# Fitting an antibody to an acidic surface on a tail assembly chaperone

How can an antibody grip a surface where glutamates lie among nonpolar side chains and exposed backbone? Carboxylates need water or polar partners, while nonpolar patches prefer to be covered. This site on the Stormageddonvirus tail assembly chaperone makes both demands. All structures and binding outcomes here are computed, not measured.

Target: MAAKHDPTNHPFEVGMEVLIDDVNRRGRPLTEAVVSKVGRKLVYATMYGRDVGFRLETRAANDNYGHQSIWTPEEVAERERRAYLDRRLATYGLRSEFGGTKFRELPTEVVEELLEVLDRHAERDSD

Starting antibody Fv: VH: EVQLVESGGGLVQPGGSLRLSCAASGFKISHSTMSWVRQAPGKGLEWVATIDKKGNNTYYLDSVKGRFTISRDSSKNTLYLQMNSLRAEDTAVYYCAPYMGLYNRYWGQGTLVTVSS VL: DIQMTQSPSSLSASVGDRVTITCKASQNVDFKVAWYQQKPGKAPKTLIYLPSLRATGVPSRFSGSGSGTDFTLTISSLQPEDFATYFCLQSDSSPPTFGQGTKVEIK

Co-folded model of the target and the binder:
Amino acid sequence: MAAKHDPTNHPFEVGMEVLIDDVNRRGRPLTEAVVSKVGRKLVYATMYGRDVGFRLETRAANDNYGHQSIWTPEEVAERERRAYLDRRLATYGLRSEFGGTKFRELPTEVVEELLEVLDRHAERDSD
Amino acid sequence: EVQLVESGGGLVQPGGSLRLSCAASGFKISHSTMSWVRQAPGKGLEWVATIDKKGNNTYYLDSVKGRFTISRDSSKNTLYLQMNSLRAEDTAVYYCAPYMGLYNRYWGQGTLVTVSS
Amino acid sequence: DIQMTQSPSSLSASVGDRVTITCKASQNVDFKVAWYQQKPGKAPKTLIYLPSLRATGVPSRFSGSGSGTDFTLTISSLQPEDFATYFCLQSDSSPPTFGQGTKVEIK
Repeated sequence: MAAKHDPTNHPFEVGMEVLIDDVNRRGRPLTEAVVSKVGRKLVYATMYGRDVGFRLETRAANDNYGHQSIWTPEEVAERERRAYLDRRLATYGLRSEFGGTKFRELPTEVVEELLEVLDRHAERDSD
Repeated sequence: EVQLVESGGGLVQPGGSLRLSCAASGFKISHSTMSWVRQAPGKGLEWVATIDKKGNNTYYLDSVKGRFTISRDSSKNTLYLQMNSLRAEDTAVYYCAPYMGLYNRYWGQGTLVTVSS
Repeated sequence: DIQMTQSPSSLSASVGDRVTITCKASQNVDFKVAWYQQKPGKAPKTLIYLPSLRATGVPSRFSGSGSGTDFTLTISSLQPEDFATYFCLQSDSSPPTFGQGTKVEIK
């Protein structure tokens, strides 16, 4: 299920620092960019001297492939935090079907509460 | 291209005052949490002060609280550090950096403050 | 305050060596560690954040890893321009705190 964002409630402002992820460039740095324009359905960031448009609803580049996406630094931090928490759940054997994490649909604070309980139980057993 | 230029450092006697400035370009400082970080000669890095992107909240290292004031002028895209009642232990190079809540991504060149009799 | 302890405090290495620098937090800081490079007389330069993402323009020989209390910066093949002091930073708790630094010197 692809995430949808509300185009009328987004964090982007002209002059804001943003990070561009590209699924075809995994293992390479995220591209640093600055927001140049905010429209009704698109946000634009200057990359390599050119303005590139991203759909506000999907955060994907306004092209046919959607390989690039636009994020705030705070959103990248939250994405990395959630990946860390999901990996910790996996060490307890908690996985969705076929190794995916059904828990990705839970709010992050619920995942944190689950890990707190699991960690307390594991500490007792290690004694 | 993001650039940060600190200025206003110099030699000052204990009890004196200085105002540091950091002129930013390539982004708007009103969209970033902005920080001052200092480094005493031969020493490590020390966080000094932060102003959040809304401008509502300021945070200070305990030893400078009440003496230093962080502020900004968004129309000039410039961050300030007013330093009063300076002490010898405030001697350091002062850096301006956007602090995105998790790390300082860009650094200026720094400005040297020397507090000496 | 959270203490960040770097090891080693200094090391000597030759061009081409693999270099590993560690940073240990006094308490769990999750994933919220960054690494900086500083050359004499220069400002720090951001290398790694969160704790494995490279900043723009940082060569792929630099990598970061870790979580919780133990974090590592690795330089896979040391180059002449890499002789510098390296710092870690935690940003999980206020105030953000830096490690004391690791000086990497030419052998």

Numbering is sequential along each chain. Antibody residues are marked heavy or light, and unmarked residues belong to the target.

## Heavy K28T and light R54L

What happens when two positive side chains become neutral? Computed binding goes up, making this the running best. Heavy T28 keeps the backbone hydrogen bond to G15, which needs no lysine. Light L54 trades a hydrogen bond to the G27 backbone for packing against P29, and heavy Y103 gains a hydrogen bond to E32. Either mutation could be responsible.

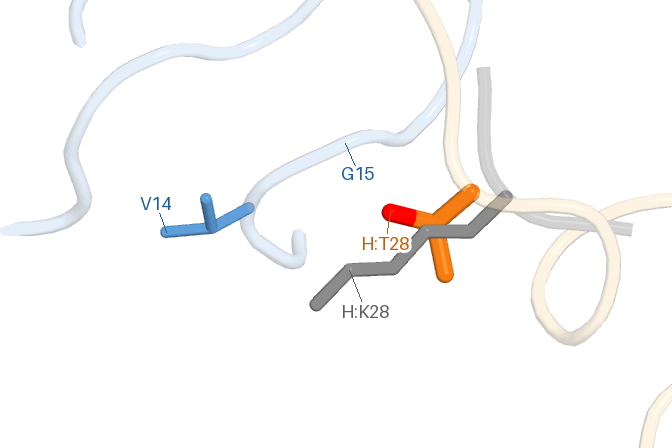
Heavy K28T beside V14 and G15, with the old side chain gray, the new one orange and target residues blue. Each close-up shows one of several predicted models, with close polar atoms joined by dashes; the text follows the consensus of the predictions, so the two can differ.

## Light L50Q and L54M

Can glutamine and methionine stand in for leucines? The calculation strongly disfavors the pair. Light M54 still meets P29, but light Q50 loses V76 while keeping A77. A polar amide may suit this nonpolar patch of helix poorly.

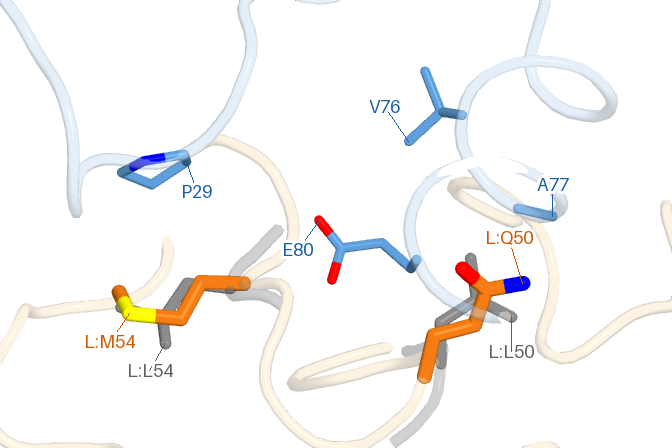
Light L50Q and L54M with target P29, V76, A77 and E80.

## Heavy G101E and light Y49L

What about an acid in CDR-H3 and a smaller framework residue? Predicted binding falls sharply. Light L49 loses the tyrosine's faint contact with L19 and L30. Heavy E101, replacing a glycine with no steady contact, only grazes A77, so it may add unpaired charge near an acidic helix.

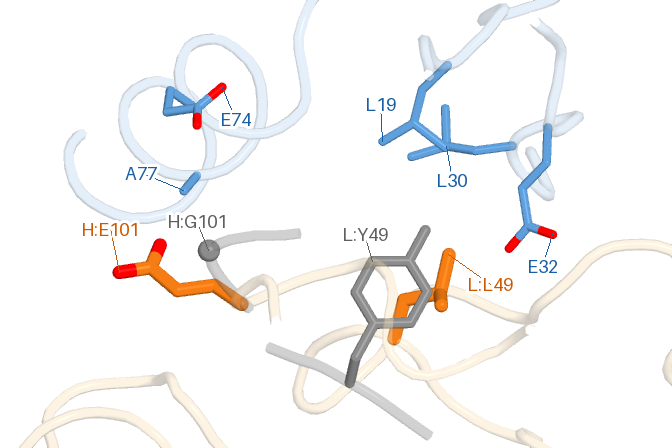
Light Y49L and heavy G101E with target L19, L30, E32, E74 and A77.

## Heavy T28N and M100S

How do asparagine and serine fare here? The variant is inferior by the score. Heavy N28 preserves the G15 backbone bond, and heavy S100 meets P73 where methionine had no steady partner. However, heavy F27 loses E17 and heavy H31 loses G15 and M16, which may outweigh the gain.

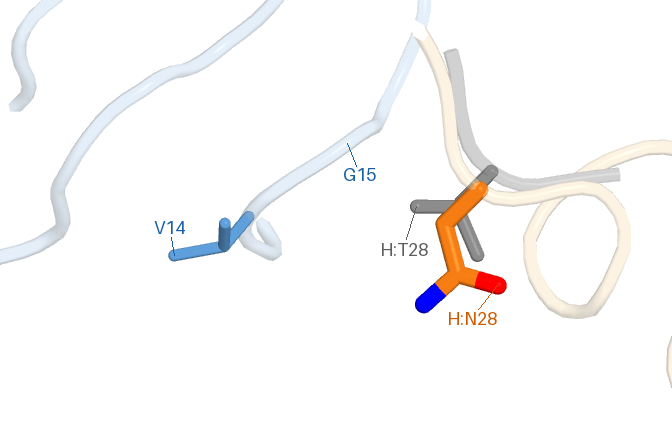
Heavy T28N beside target V14 and G15.

## Heavy H31F and light D30W

Would larger rings help? Together they are predicted to diminish binding. Light W30 reaches Y84, L85 and E112, where aspartate only brushed R81. Heavy F31 retains histidine's packing but cannot make its hydrogen bond to the V14 backbone, a plausible cost.

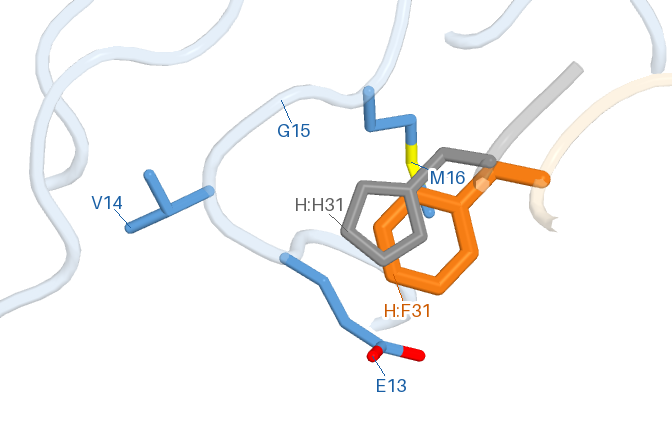
Heavy H31F with target E13, V14, G15 and M16.

## Heavy P98V and L102P

Suppose the proline moves along CDR-H3? Computed binding goes down. Heavy position 98 skims E17 either way, while heavy P102 gives up leucine's packing on P73 and scarcely reaches A77. Relocating a proline may also reshape the loop.

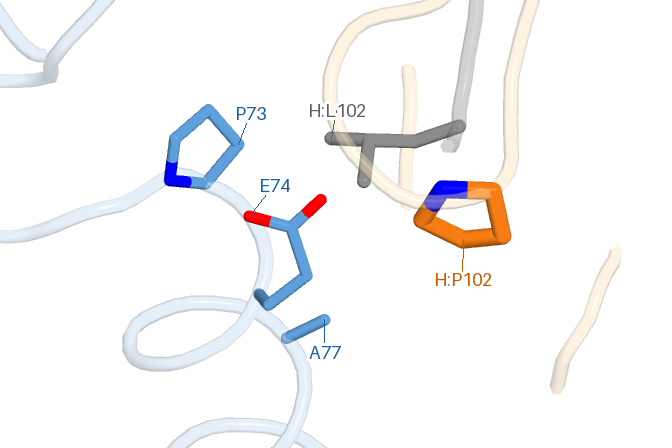
Heavy L102P near target P73, E74 and A77.

## Light L50F and L53K

Does the helix accept a ring and a lysine? This round is far inferior by the score. The leucines lay against V76, A77 and E80. Lysine might seem a natural partner for E80, but the variant cannot be placed reliably, so no new contacts explain the result.

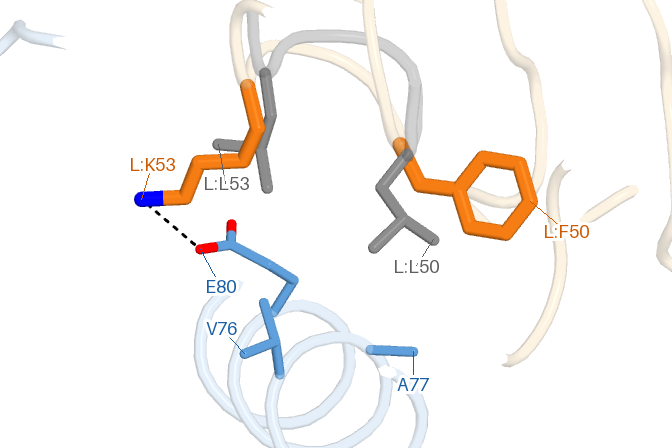
Light L50F and L53K with target V76, A77 and E80.

## Light D30F and F31Y

What does a more aromatic CDR-L1 do? It is predicted to be harmful. Light F30 swaps a faint R81 contact for packing on Y84, and light Y31 keeps Y84 while adding R81. Elsewhere, heavy H31 loses G15 and heavy Y103 loses its bond to E32, so local packing may come at a distant cost.

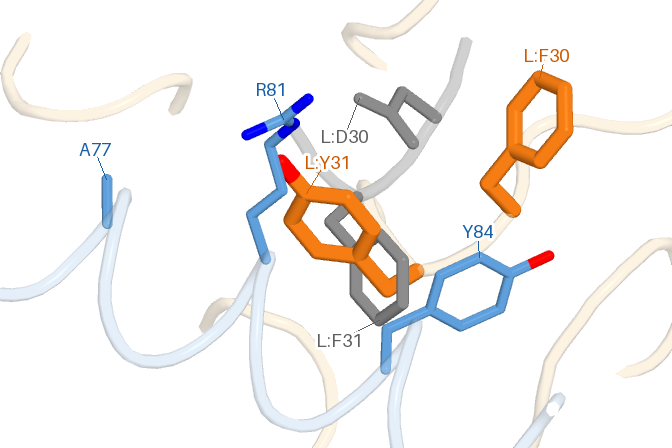
Light F31Y and D30F with target A77, R81 and Y84.

## Heavy Y103I and light D30E

And if tyrosine becomes isoleucine while an acid lengthens? The pair is predicted to boost binding and joins the running best. Heavy I103 exchanges the E32 hydrogen bond for packing on L19 and P73. Light E30 rests on Y84 instead of grazing R81, and heavy Y99 gains a hydrogen bond to E74. Nonpolar fit and longer reach may both contribute.

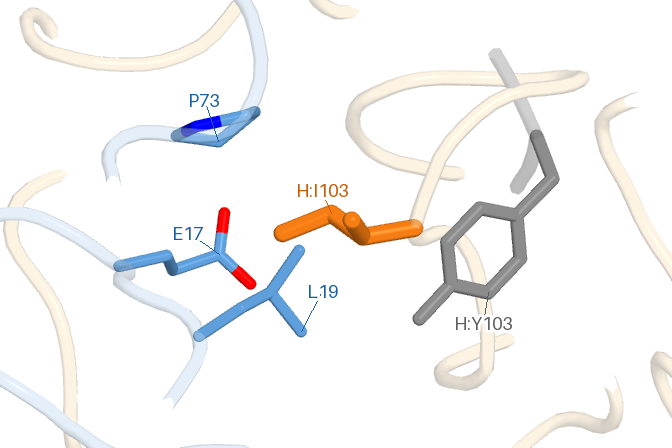
Heavy Y103I with target E17, L19 and P73, the old binder laid onto the new pose.

## Light N28D and E30D

Would aspartate serve at both positions? The calculation disfavors it. Light position 28 still brushes Y84, and light D30 packs there as glutamate did. These contacts offer little explanation, though the added negative charge could matter.

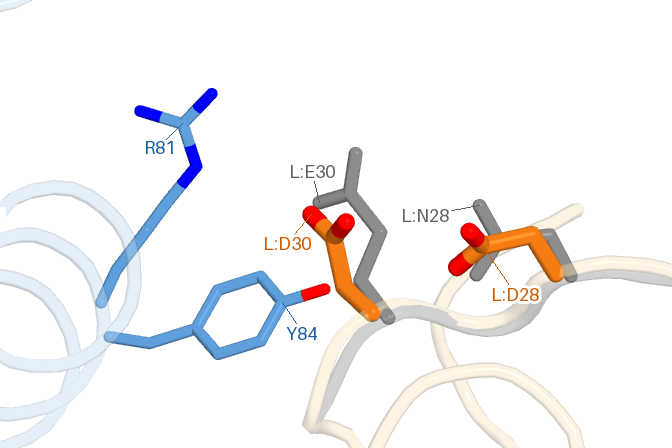
Light E30D and N28D beside target R81 and Y84.

## Heavy G26L and P98V

Can branched side chains replace glycine and proline? Predicted binding declines. Heavy L26 grazes V34 as glycine did, heavy V98 loses its faint touch on E17, and heavy S32 loses its hydrogen bond to E17. Both rounds containing heavy P98V lose ground, hinting that the proline supports the loop.

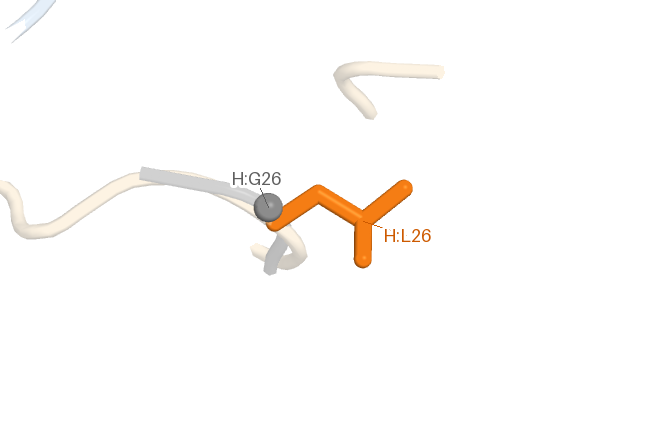
Heavy G26L, with no target residue close enough to draw.

## Heavy M100S and light L54R

What if serine is tried again, now with arginine restored? The result is superior by the score and becomes the running best. Heavy S100 packs on P73, where methionine lacked a steady contact. Light R54 keeps P29 and regains the G27 backbone bond, although heavy Y99 loses its bond to E74. Heavy M100S also appeared in a disfavored pair, so one paired round cannot settle a mutation's worth.

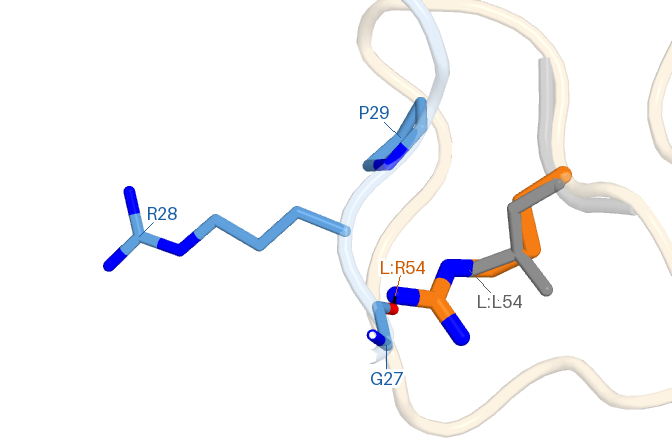
Light L54R beside target G27, R28 and P29.

## Heavy G101M and light E30V

Do nonpolar side chains suit these positions? Computed binding drops steeply. Glycine lay close to P73, E74 and A77, and glutamate packed on Y84, but neither replacement holds a steady contact. Since heavy G101E also came with a large loss, this turn may need glycine's size or flexibility.

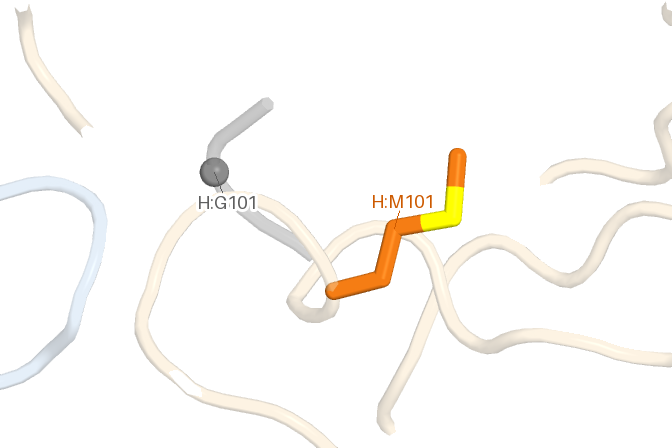
Heavy G101M, the old binder laid onto the new pose, with no target residue close enough to draw.

## Heavy K53L and I103F

What follows from trading a charge for more nonpolar surface? The pair is predicted to be very harmful. Heavy F103 still meets P73, but heavy L53 loses the salt bridge to E74, and the antibody sits differently. That bridge may help set its orientation.

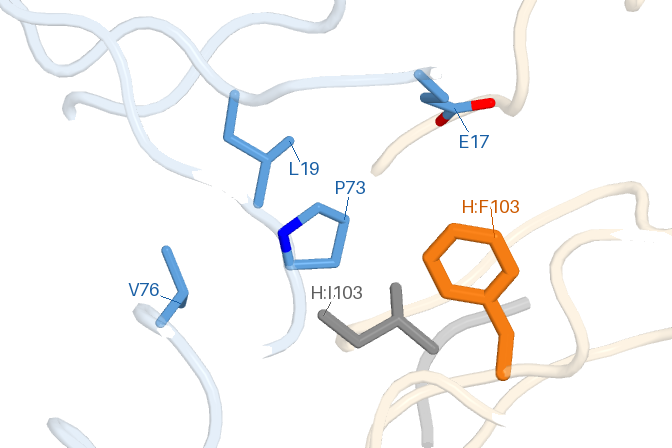
Heavy I103F with target E17, L19, P73 and V76.

## Light E30W and T56R

Could tryptophan cover Y84 while arginine pairs with E32? The calculation heavily disfavors the combination. Light E30 packed on Y84, while light T56 touched E32 and hydrogen bonded to the L30 backbone. The variant has no dependable pose, so crowding is only a guess.

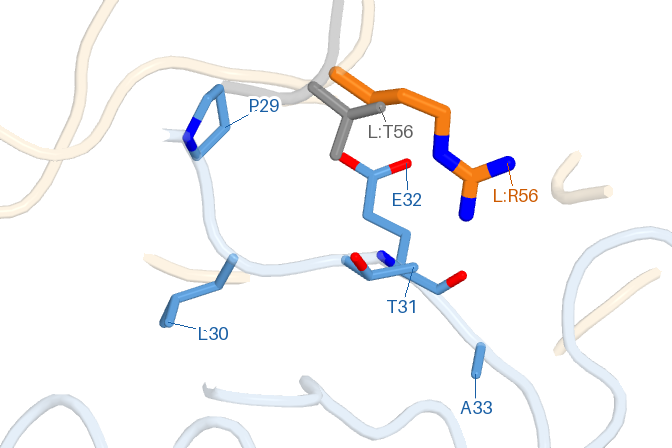
Light T56R with target P29, L30, T31, E32 and A33, the variant laid onto the earlier design's pose.

## The resulting design

The overall best comes from the round with heavy M100S and light L54R. It differs from the start by heavy K28T, M100S and Y103I and light D30E. It is far superior to the start by the score, with a confidently predicted interface.

Final design: VH: EVQLVESGGGLVQPGGSLRLSCAASGFTISHSTMSWVRQAPGKGLEWVATIDKKGNNTYYLDSVKGRFTISRDSSKNTLYLQMNSLRAEDTAVYYCAPYSGLINRYWGQGTLVTVSS VL: DIQMTQSPSSLSASVGDRVTITCKASQNVEFKVAWYQQKPGKAPKTLIYLPSLRATGVPSRFSGSGSGTDFTLTISSLQPEDFATYFCLQSDSSPPTFGQGTKVEIK

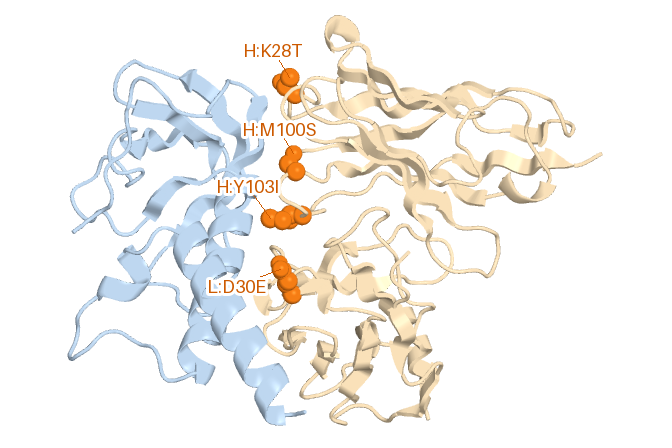
The final complex, target pale blue and binder pale orange, with side chains that differ from the start as orange spheres.

So what does this target want? The predictions favor polar partners for its acids: heavy K53 for E74, heavy S32 and R105 for E17, and heavy Y106 for E32. They also favor hydrogen bonds to its backbone, from the main chain of heavy T28 and from heavy H31, light R54 and light T56.

Along the helix, they favor modest side chains: heavy S100 and I103 against P73, and leucines at light 50 and 53 over A77 and E80. Light E30 and F31 cover Y84.

They disfavor replacing heavy G101 or P98, removing the heavy K53 charge, or adding bulky rings just for more contact. Because every mutation came paired, these individual preferences remain inferences.